Mutating a minibinder against a DUF1667 domain-containing protein from Lentisphaerota

Target sequence: MKKALVCISCPMGCCLEAEISEQGEFLGLSGNHCARGAAYARQECLSPTRMVTALLPVPGIVTPLSVRTDKPLPKAQIFPCLEYLKTVKPSLPVRIGDIIVPDILNSGVNIIATRNLPSD

Starting binder sequence: GIDITPKQLKKALKIVKKAYPDVDVSGYKILYAEFDKEDYSLNVMLEMKDGKEYVVNVIYDKPDEDDDSDILSSVYEN

Computed backbone of the complex, before any changes:
């Protein structure tokens, strides 16, 4: 199959087209002007990323805290991320944007709150 | 606010039953439910007949509310 991408590795913003086999192998690339564009396309095609959301129960209240990643997480890390989040017990108060878990699984991605939950 | 479809609720109940085969999922309370159209995710917290709370988080691969497939799900008893 073919996948269209825009390279973000340099200011040229090359329009790239990658070819991926049915088994998920990177077969080829066109449109790149440098090795950085080729490396970018390979990583993007073989290491897809996805925003992650979850609910964290808060001790002592019925309402759970909703959270999300602050940027897309590699798909291979999503299940470990969700498994880790099972152990997290947030403390009140919480404000939208508060970092609940910094640098989860050494990914460079933070888990942030998406709602306010007051104390008291 | 409960802002999910019957299909989405059915998916959450199936996930609970698969993970906890001995739990009766025919009766429940919805404590929290949300489908996020920007992130294509379903997040549900349910109280089942056993009186226990279950947290279900579903991450969809694509924006298809009627698709029964999911990329990843997480479920646990709180």
């Amino acid at each position: 199959m073919k996948k269209a991408l825009v390279c973000i590795s340099c200011p040229m913003g090359c329009c790239l087209e990658a070819e991926i086999s049915e088994q998920g192998e990177f077969l080829g690339l066109s449109g790149n002007h440098c090795a950085r564009g080729a490396a970018y396309a390979r990583q993007e095609c073989l290491s897809p990323t996805r925003m992650v959301t979850a609910l964290l129960p808060v001790p002592g209240i019925v309402t759970p805290l909703s959270v999300r990643t602050d940027k897309p997480l590699p798909k291979a890390q999503i299940f470990p991320c969700l498994e880790y989040l099972k152990t997290v017990k947030p403390s009140l108060p919480v404000r939208i944007g508060d970092i609940i878990v910094p640098d989860i699984l050494n990914s460079g991605v933070n888990i942030i709150a998406t709602r306010n939950l007051p104390s008291d | 606010g409960i802002d999910i479809t019957p299909k989405q609720l059915k998916k959450a109940l199936k996930i609970v039953k698969k993970a906890y085969p001995d739990v009766d999922v025919s009766g429940y309370k919805i404590l929290y439910a949300e489908f996020d159209k920007e992130d294509y995710s379903l997040n549900v917290m349910l109280e089942m007949k056993d009186g226990k709370e279950y947290v279900v988080n579903v991450i969809y691969d694509k924006p298809d509310e009627d698709d029964d497939s999911d990329i990843l799900s997480s479920v646990y008893e709180n």

All structures and outcomes described here are computational predictions, not measurements.

1. Problem: The starting binder is the first template, meaning the best design so far. Its V75, on strand 4, makes a backbone hydrogen bond to target K86. Does V75→D weaken or strengthen its grip? Solution: It is predicted to weaken it. The binder adopts a different pose, and D75 has no consistent target contact. Aspartate favors strands less than valine does, so it may unsettle the backbone that made the bond.

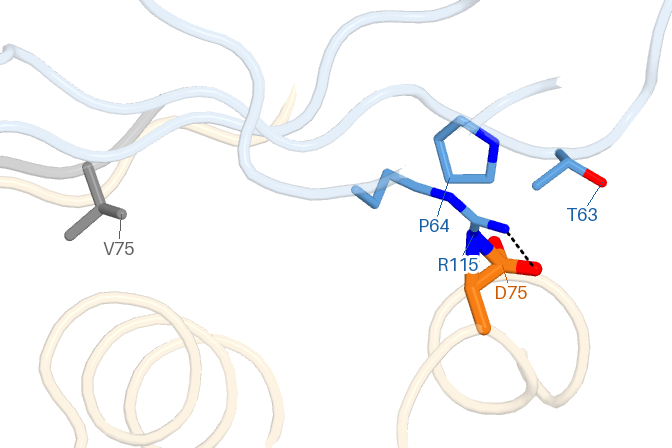
V75→D near target T63, P64 and R115, with the old binder laid onto the new pose (old side chain gray, new one orange, target residues blue). In every panel, a dashed line is a polar contact in that particular model; the text goes by what most predictions agree on, which may be fewer bonds.

2. Problem: Binder N57, on strand 3, rests against target A54 and hydrogen-bonds to the backbone of L55, while the binder's loop residue N78 touches target P57. Is N57→D + N78→Q worth pursuing? Solution: No, predicted binding is far worse, and the binder cannot be placed reliably. Aspartate lacks asparagine's hydrogen-bond donor and may be costly to bury, though either mutation could be responsible.

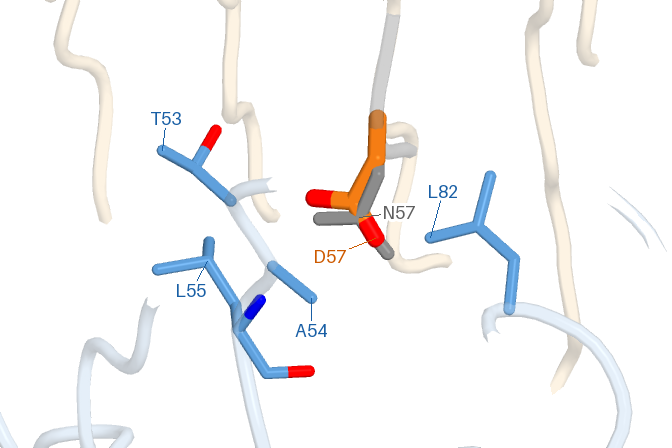
N57→D laid onto the earlier design's pose, with target T53, A54, L55 and L82.

3. Problem: Evaluate N57→H against the template, where this asparagine contacts target A54 and the L55 backbone. Solution: It is predicted to underperform by a wide margin, with no trustworthy pose. This single mutation shows that the position is sensitive. A rigid imidazole ring may be too bulky for the space.

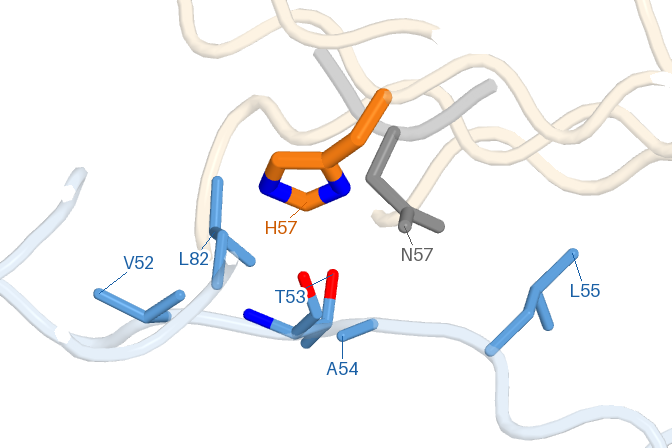
N57→H with target V52, T53, A54, L55 and L82.

4. Problem: Binder N43, on strand 2, hydrogen-bonds to target T53 and lies against T53, A54 and L55. Predict the consequence of N43→Y for target engagement. Solution: Expect much weaker engagement, as no convincing pose emerges. The position sits close against a target strand, where a large aromatic ring probably has no room.

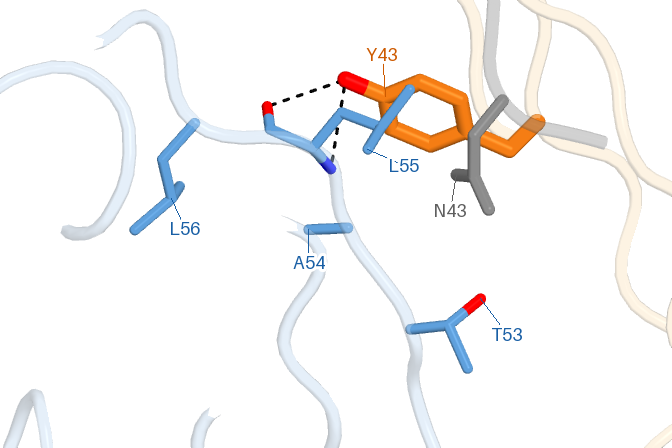
N43→Y with target T53, A54, L55 and L56.

5. Problem: Binder Y60, on strand 3, forms a backbone hydrogen bond with target R50. Is Y60→F predicted to be the better binder? Solution: No, it is predicted to be worse, and F60 keeps no lasting target contact. Only a side-chain hydroxyl is removed, so the contacts do not directly explain the loss of a backbone bond.

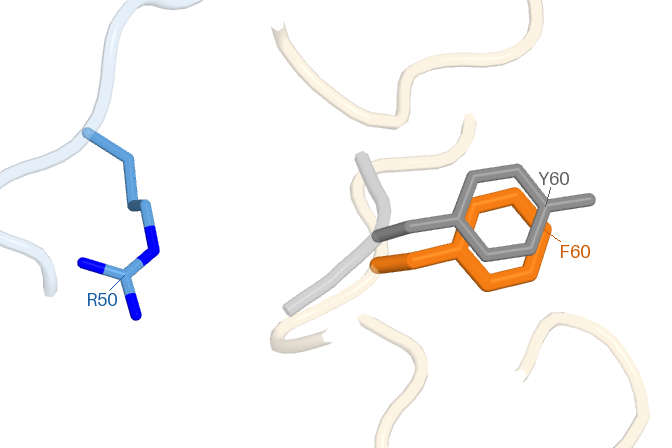
Y60→F with target R50.

6. Problem: Binder Y76, on strand 4, leans on target P57 and K86. What happens to binding with Y76→D? Solution: Predicted binding deteriorates sharply, and the pose becomes uncertain. Aspartate could in principle pair with the lysine, but it probably cannot replace a broad ring covering proline and the lysine's hydrocarbon stem.

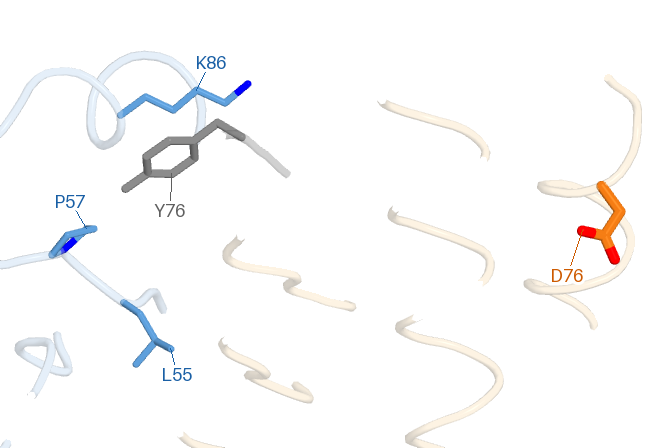
Y76→D laid onto the earlier design's pose, with target L55, P57 and K86.

7. Problem: The binder's loop residue D39 makes a backbone hydrogen bond to target R50, touches M51 and forms a salt bridge with R68. Does D39→N loosen or tighten the grip? Solution: It is predicted to tighten it, and this design becomes the template. N39 keeps the R50 and M51 contacts but loses the salt bridge. Perhaps the ion pair does not repay the cost of drawing a charge out of water.

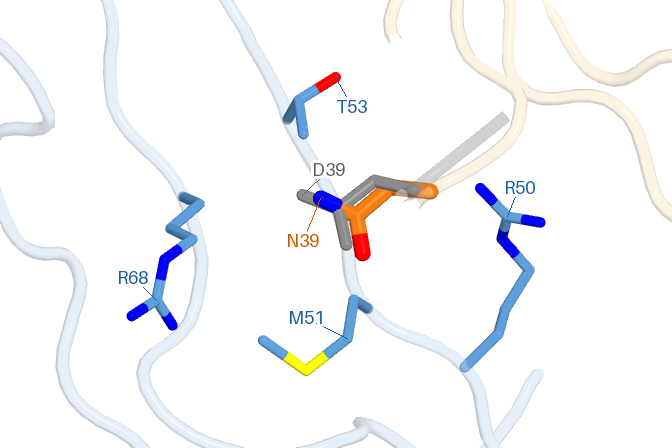
D39→N with target R50, M51, T53 and R68.

8. Problem: Binder D36, on strand 1, only grazes target T53, and binder V44, on strand 2, only grazes L55. Is D36→N + V44→F worth pursuing? Solution: No, it is predicted to bind worse. Both new residues remain marginal, but nearby contacts shift. Binder N39 gains a hydrogen bond to target T53, S41 switches to the T53 backbone, and N43 loses its bond to T53. Binder L72 also leaves target F79. The effect seems indirect and cannot be assigned to either mutation.

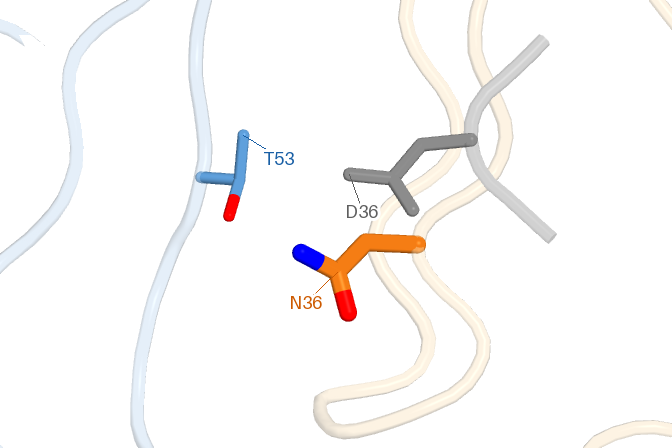
D36→N with target T53.

9. Problem: Binder L72, on strand 4, nestles against the target's helical residues I78 and F79. How does L72→M compare with the template? Solution: It is predicted to match the template, which stays. M72 contacts target K75 and I78, and binder Y40 gains a backbone hydrogen bond to target R50. A flexible hydrophobic chain seems an adequate substitute.

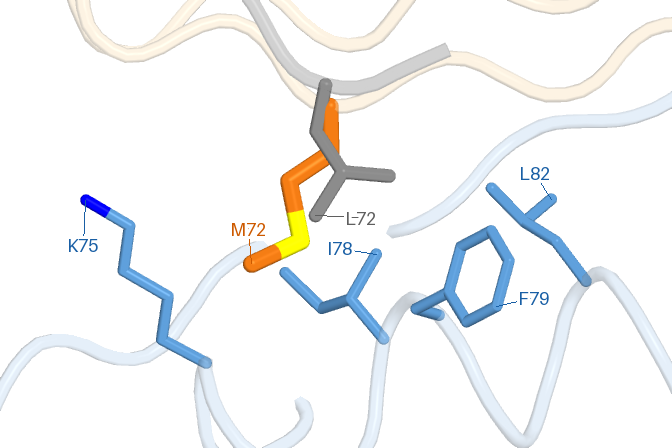
L72→M with target K75, I78, F79 and L82.

10. Problem: In the template, Y40 on strand 2 brushes target R50, and Y76 rests on target K86. Predict the consequence of Y40→D + Y76→W. Solution: Expect weaker engagement. D40 remains peripheral, while W76 covers target P57 as well as K86. Binder I59 gains target L82, but binder L72 loses F79. The larger ring might shift the sheet, or aspartate might destabilize strand 2, and this design cannot separate the two.

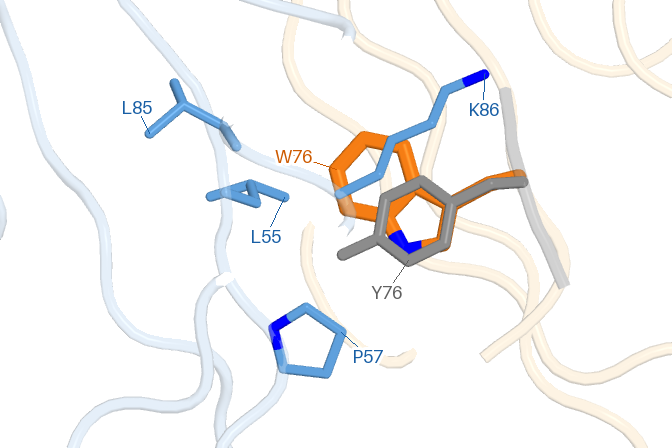
Y76→W with target L55, P57, L85 and K86.

11. Problem: Binder S41, on strand 2, touches and hydrogen-bonds to target T53, while binder N57 contacts target A54 and the L55 backbone. Is S41→I + N57→T predicted to be the better binder? Solution: Yes, it is predicted to be better and becomes the template. I41 lies against target V52 and T53, T57 meets target L82, and binder N43 loses its packing against T53. Both mutations give up hydrogen bonds for nonpolar contact and bring branched side chains that suit strands, though neither is tested alone. The earlier losses at position 57 may therefore reflect charge or bulk more than a missing bond.

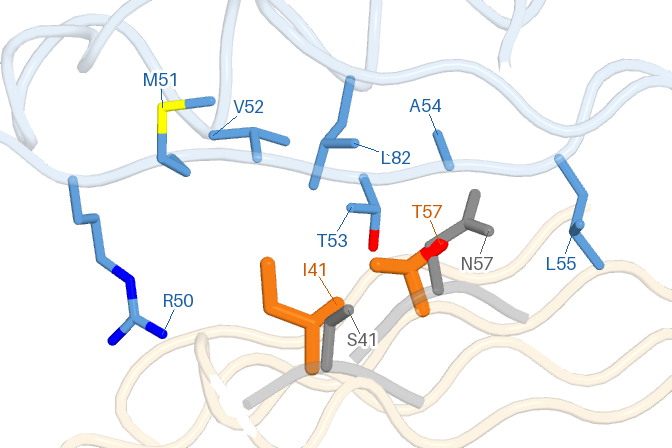
S41→I + N57→T with target R50, M51, V52, T53, A54, L55 and L82.

12. Problem: Binder L72 still sits against target I78 and F79. What happens to binding with L72→I? Solution: Predicted binding stays level, so the template is kept. I72 touches the same two residues. As methionine also suggests, hydrophobic character seems to matter more here than exact shape.

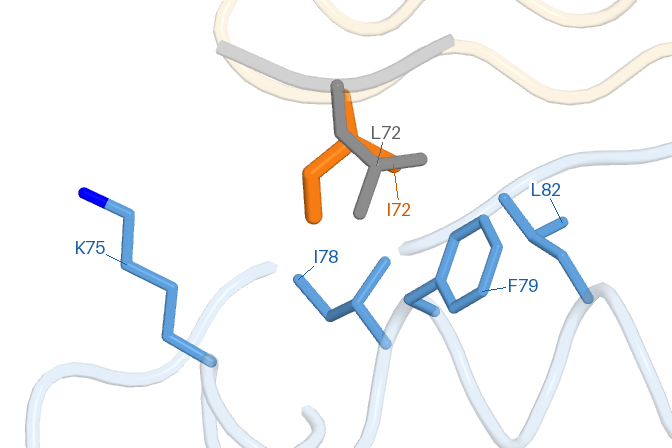
L72→I with target K75, I78, F79 and L82.

13. Problem: Binder S74, on strand 4, touches L82 in the target's helix. Does S74→H weaken or strengthen the grip? Solution: It is predicted to strengthen it, and this design is the new template. H74 reaches target F79, L82 and K86 and hydrogen-bonds to E83, while binder I59 gains contact with target I78. The ring probably fills space that serine leaves empty, and its nitrogens suit the polar edge of this hydrophobic patch.

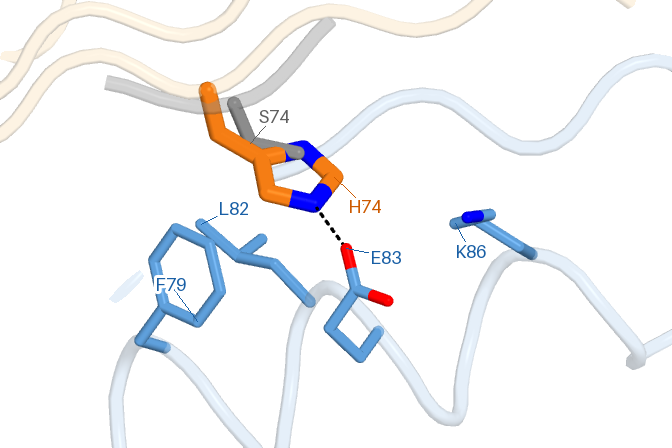
S74→H with target F79, L82, E83 and K86.

14. Problem: Binder V44 has only glancing contact with target L55. Is V44→A worth pursuing? Solution: Not for binding, which is predicted to be unchanged, so the template stays. A44 is equally marginal. Since its strand neighbors N43 and M45 face the target, this side chain probably points away.

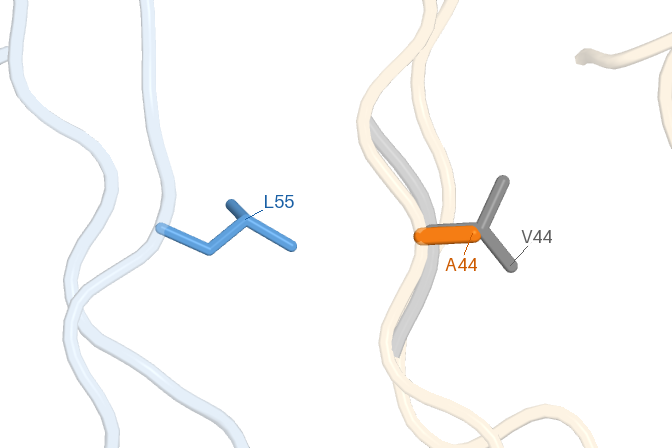
V44→A with target L55.

15. Problem: Binder A19, in helix 1, has no regular contact with the target. Evaluate A19→G against the template. Solution: It is predicted to perform about equally and is not adopted. G19 also stays out of the interface. Glycine tends to destabilize helices, but no cost shows in the modelled binding.

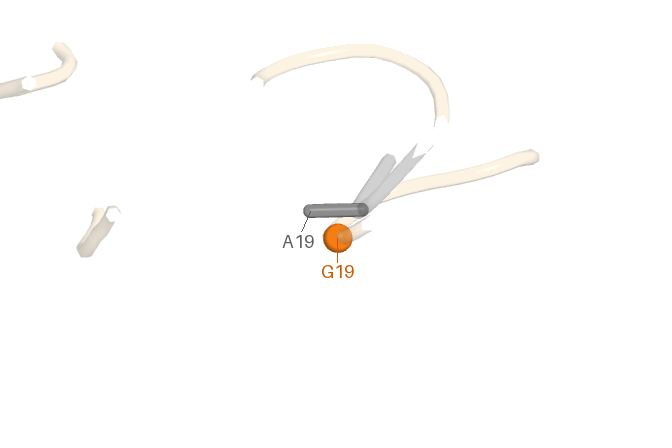
A19→G, with no target residue close enough to be drawn.

16. Problem: Binder Y54, on strand 3, has no persistent target contact, and the binder's loop residue D61 now just skims target R50. Predict the consequence of Y54→F + D61→E. Solution: Expect no real change in engagement, and the template stands. F54 remains clear of the target, while the longer E61 forms a salt bridge with target K75. An ion pair exposed to water often adds little, which may be the case here.

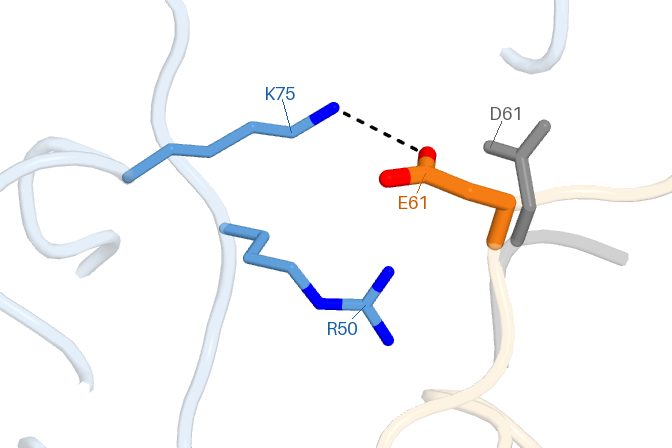
D61→E with target R50 and K75, the old binder laid onto the new pose.

17. Problem: Binder I59, on strand 3, lies against target R50 and I78. Is I59→L predicted to be the better binder? Solution: No, it is predicted to be comparable and is not carried forward. L59 keeps both contacts, suggesting that either isomer can cover the arginine's stem and the target's isoleucine.

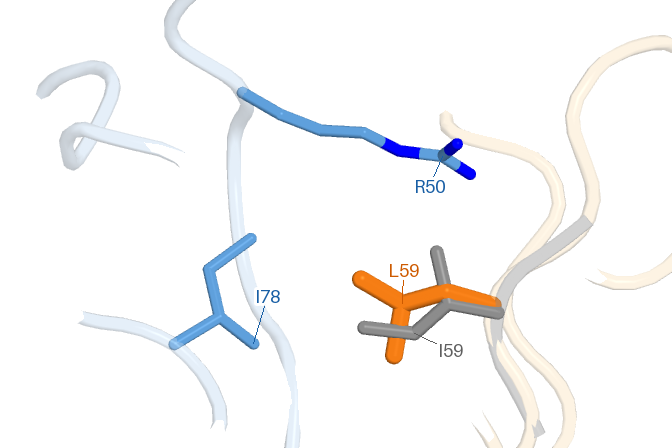
I59→L with target R50 and I78.

18. Problem: Binder N43 now hydrogen-bonds to both the side chain and backbone of target T53 and touches A54 and L55. Binder L72 contacts target I78 and F79. What happens to binding with N43→L + L72→M? Solution: Predicted binding holds steady, and the template remains. L43 loses the hydrogen bonds but fits against target T53, A54 and L55, and M72 keeps leucine's partners. Binder D36 gains a hydrogen bond to target T53, while binder N39 loses M51. Packing and the new bond may compensate, and leucine, unlike tyrosine, is close to asparagine in size.

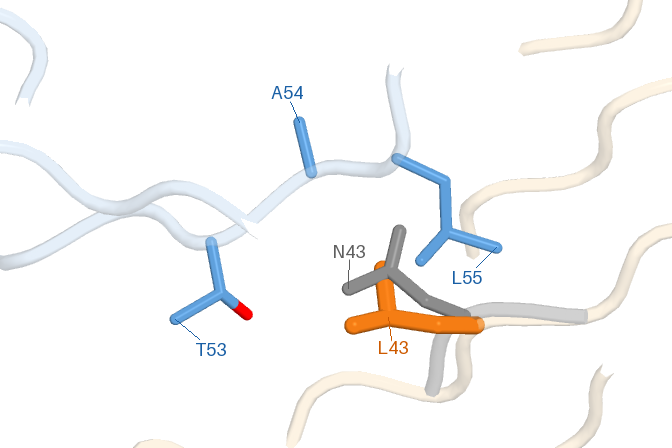
N43→L with target T53, A54 and L55.

19. Problem: Binder Y40 lightly touches target R50, and binder N43 bonds to target T53 while resting on A54 and L55. Does Y40→F + N43→D loosen or tighten the grip? Solution: Neither, as the predicted grip is essentially unchanged and the template is kept. F40 stays peripheral. D43 retains the A54 and L55 contacts and the bond to the T53 side chain, but loses the backbone bond. Size appears to matter more than polarity at position 43.

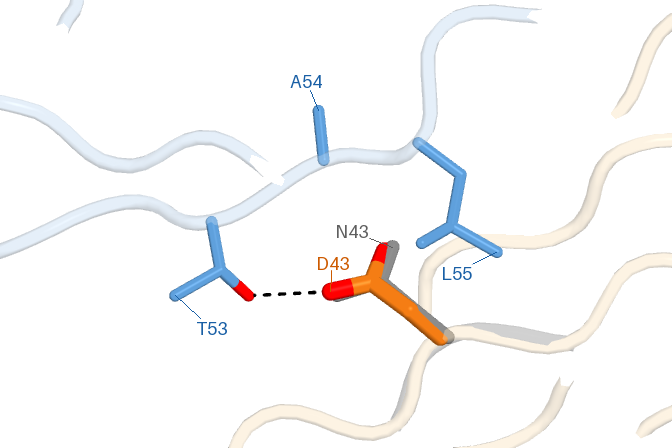
N43→D with target T53, A54 and L55.

The best design overall is design 13, carrying D39→N + S41→I + N57→T + S74→H. Its interface is modelled with confidence, and it is predicted to bind far better than the starting binder.

Final binder sequence: GIDITPKQLKKALKIVKKAYPDVDVSGYKILYAEFDKENYILNVMLEMKDGKEYVVTVIYDKPDEDDDSDILSHVYEN

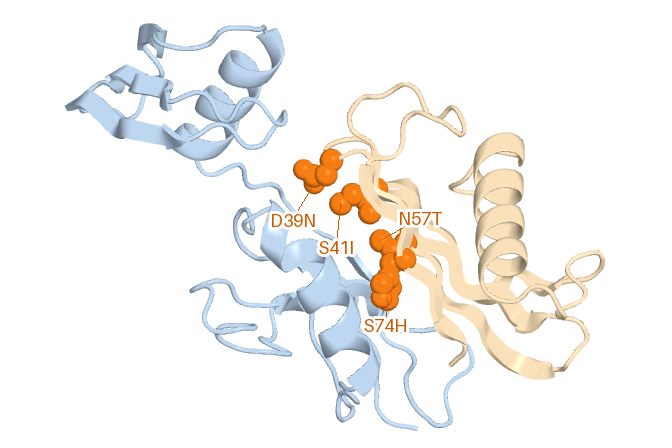
The final complex, with the target pale blue, the binder pale orange and the side chains that differ from the start as orange spheres.

The predictions favor a binder sheet that covers two neighboring parts of the target. Along the target's R50 to P57 stretch, they favor neutral asparagine at binder position 39 and a modestly sized side chain at 43, with backbone bonds from binder N39 and Y60 holding target R50. Isoleucine at 41 and threonine at 57, supported only as a pair, meet target V52, T53 and L82. Binder Y32, M45, V55 and N78 cover target L55, P57 and P64, although their individual importance is untested.

On the target's I78 to K86 helix, the predictions favor hydrophobic side chains at binder positions 59 (isoleucine or leucine) and 72 (leucine, isoleucine or methionine). They also favor histidine at 74, combining packing with a hydrogen bond to target E83, and keeping tyrosine at 76 against target K86.

They disfavor tyrosine at binder position 43, histidine at 57, phenylalanine at 60 and aspartate at 75 or 76. Aspartate at 57 is also suspect, though it is tested only alongside another mutation. Salt bridges bring no evident predicted gain in these designs, so close packing by side chains of suitable size looks the more promising route.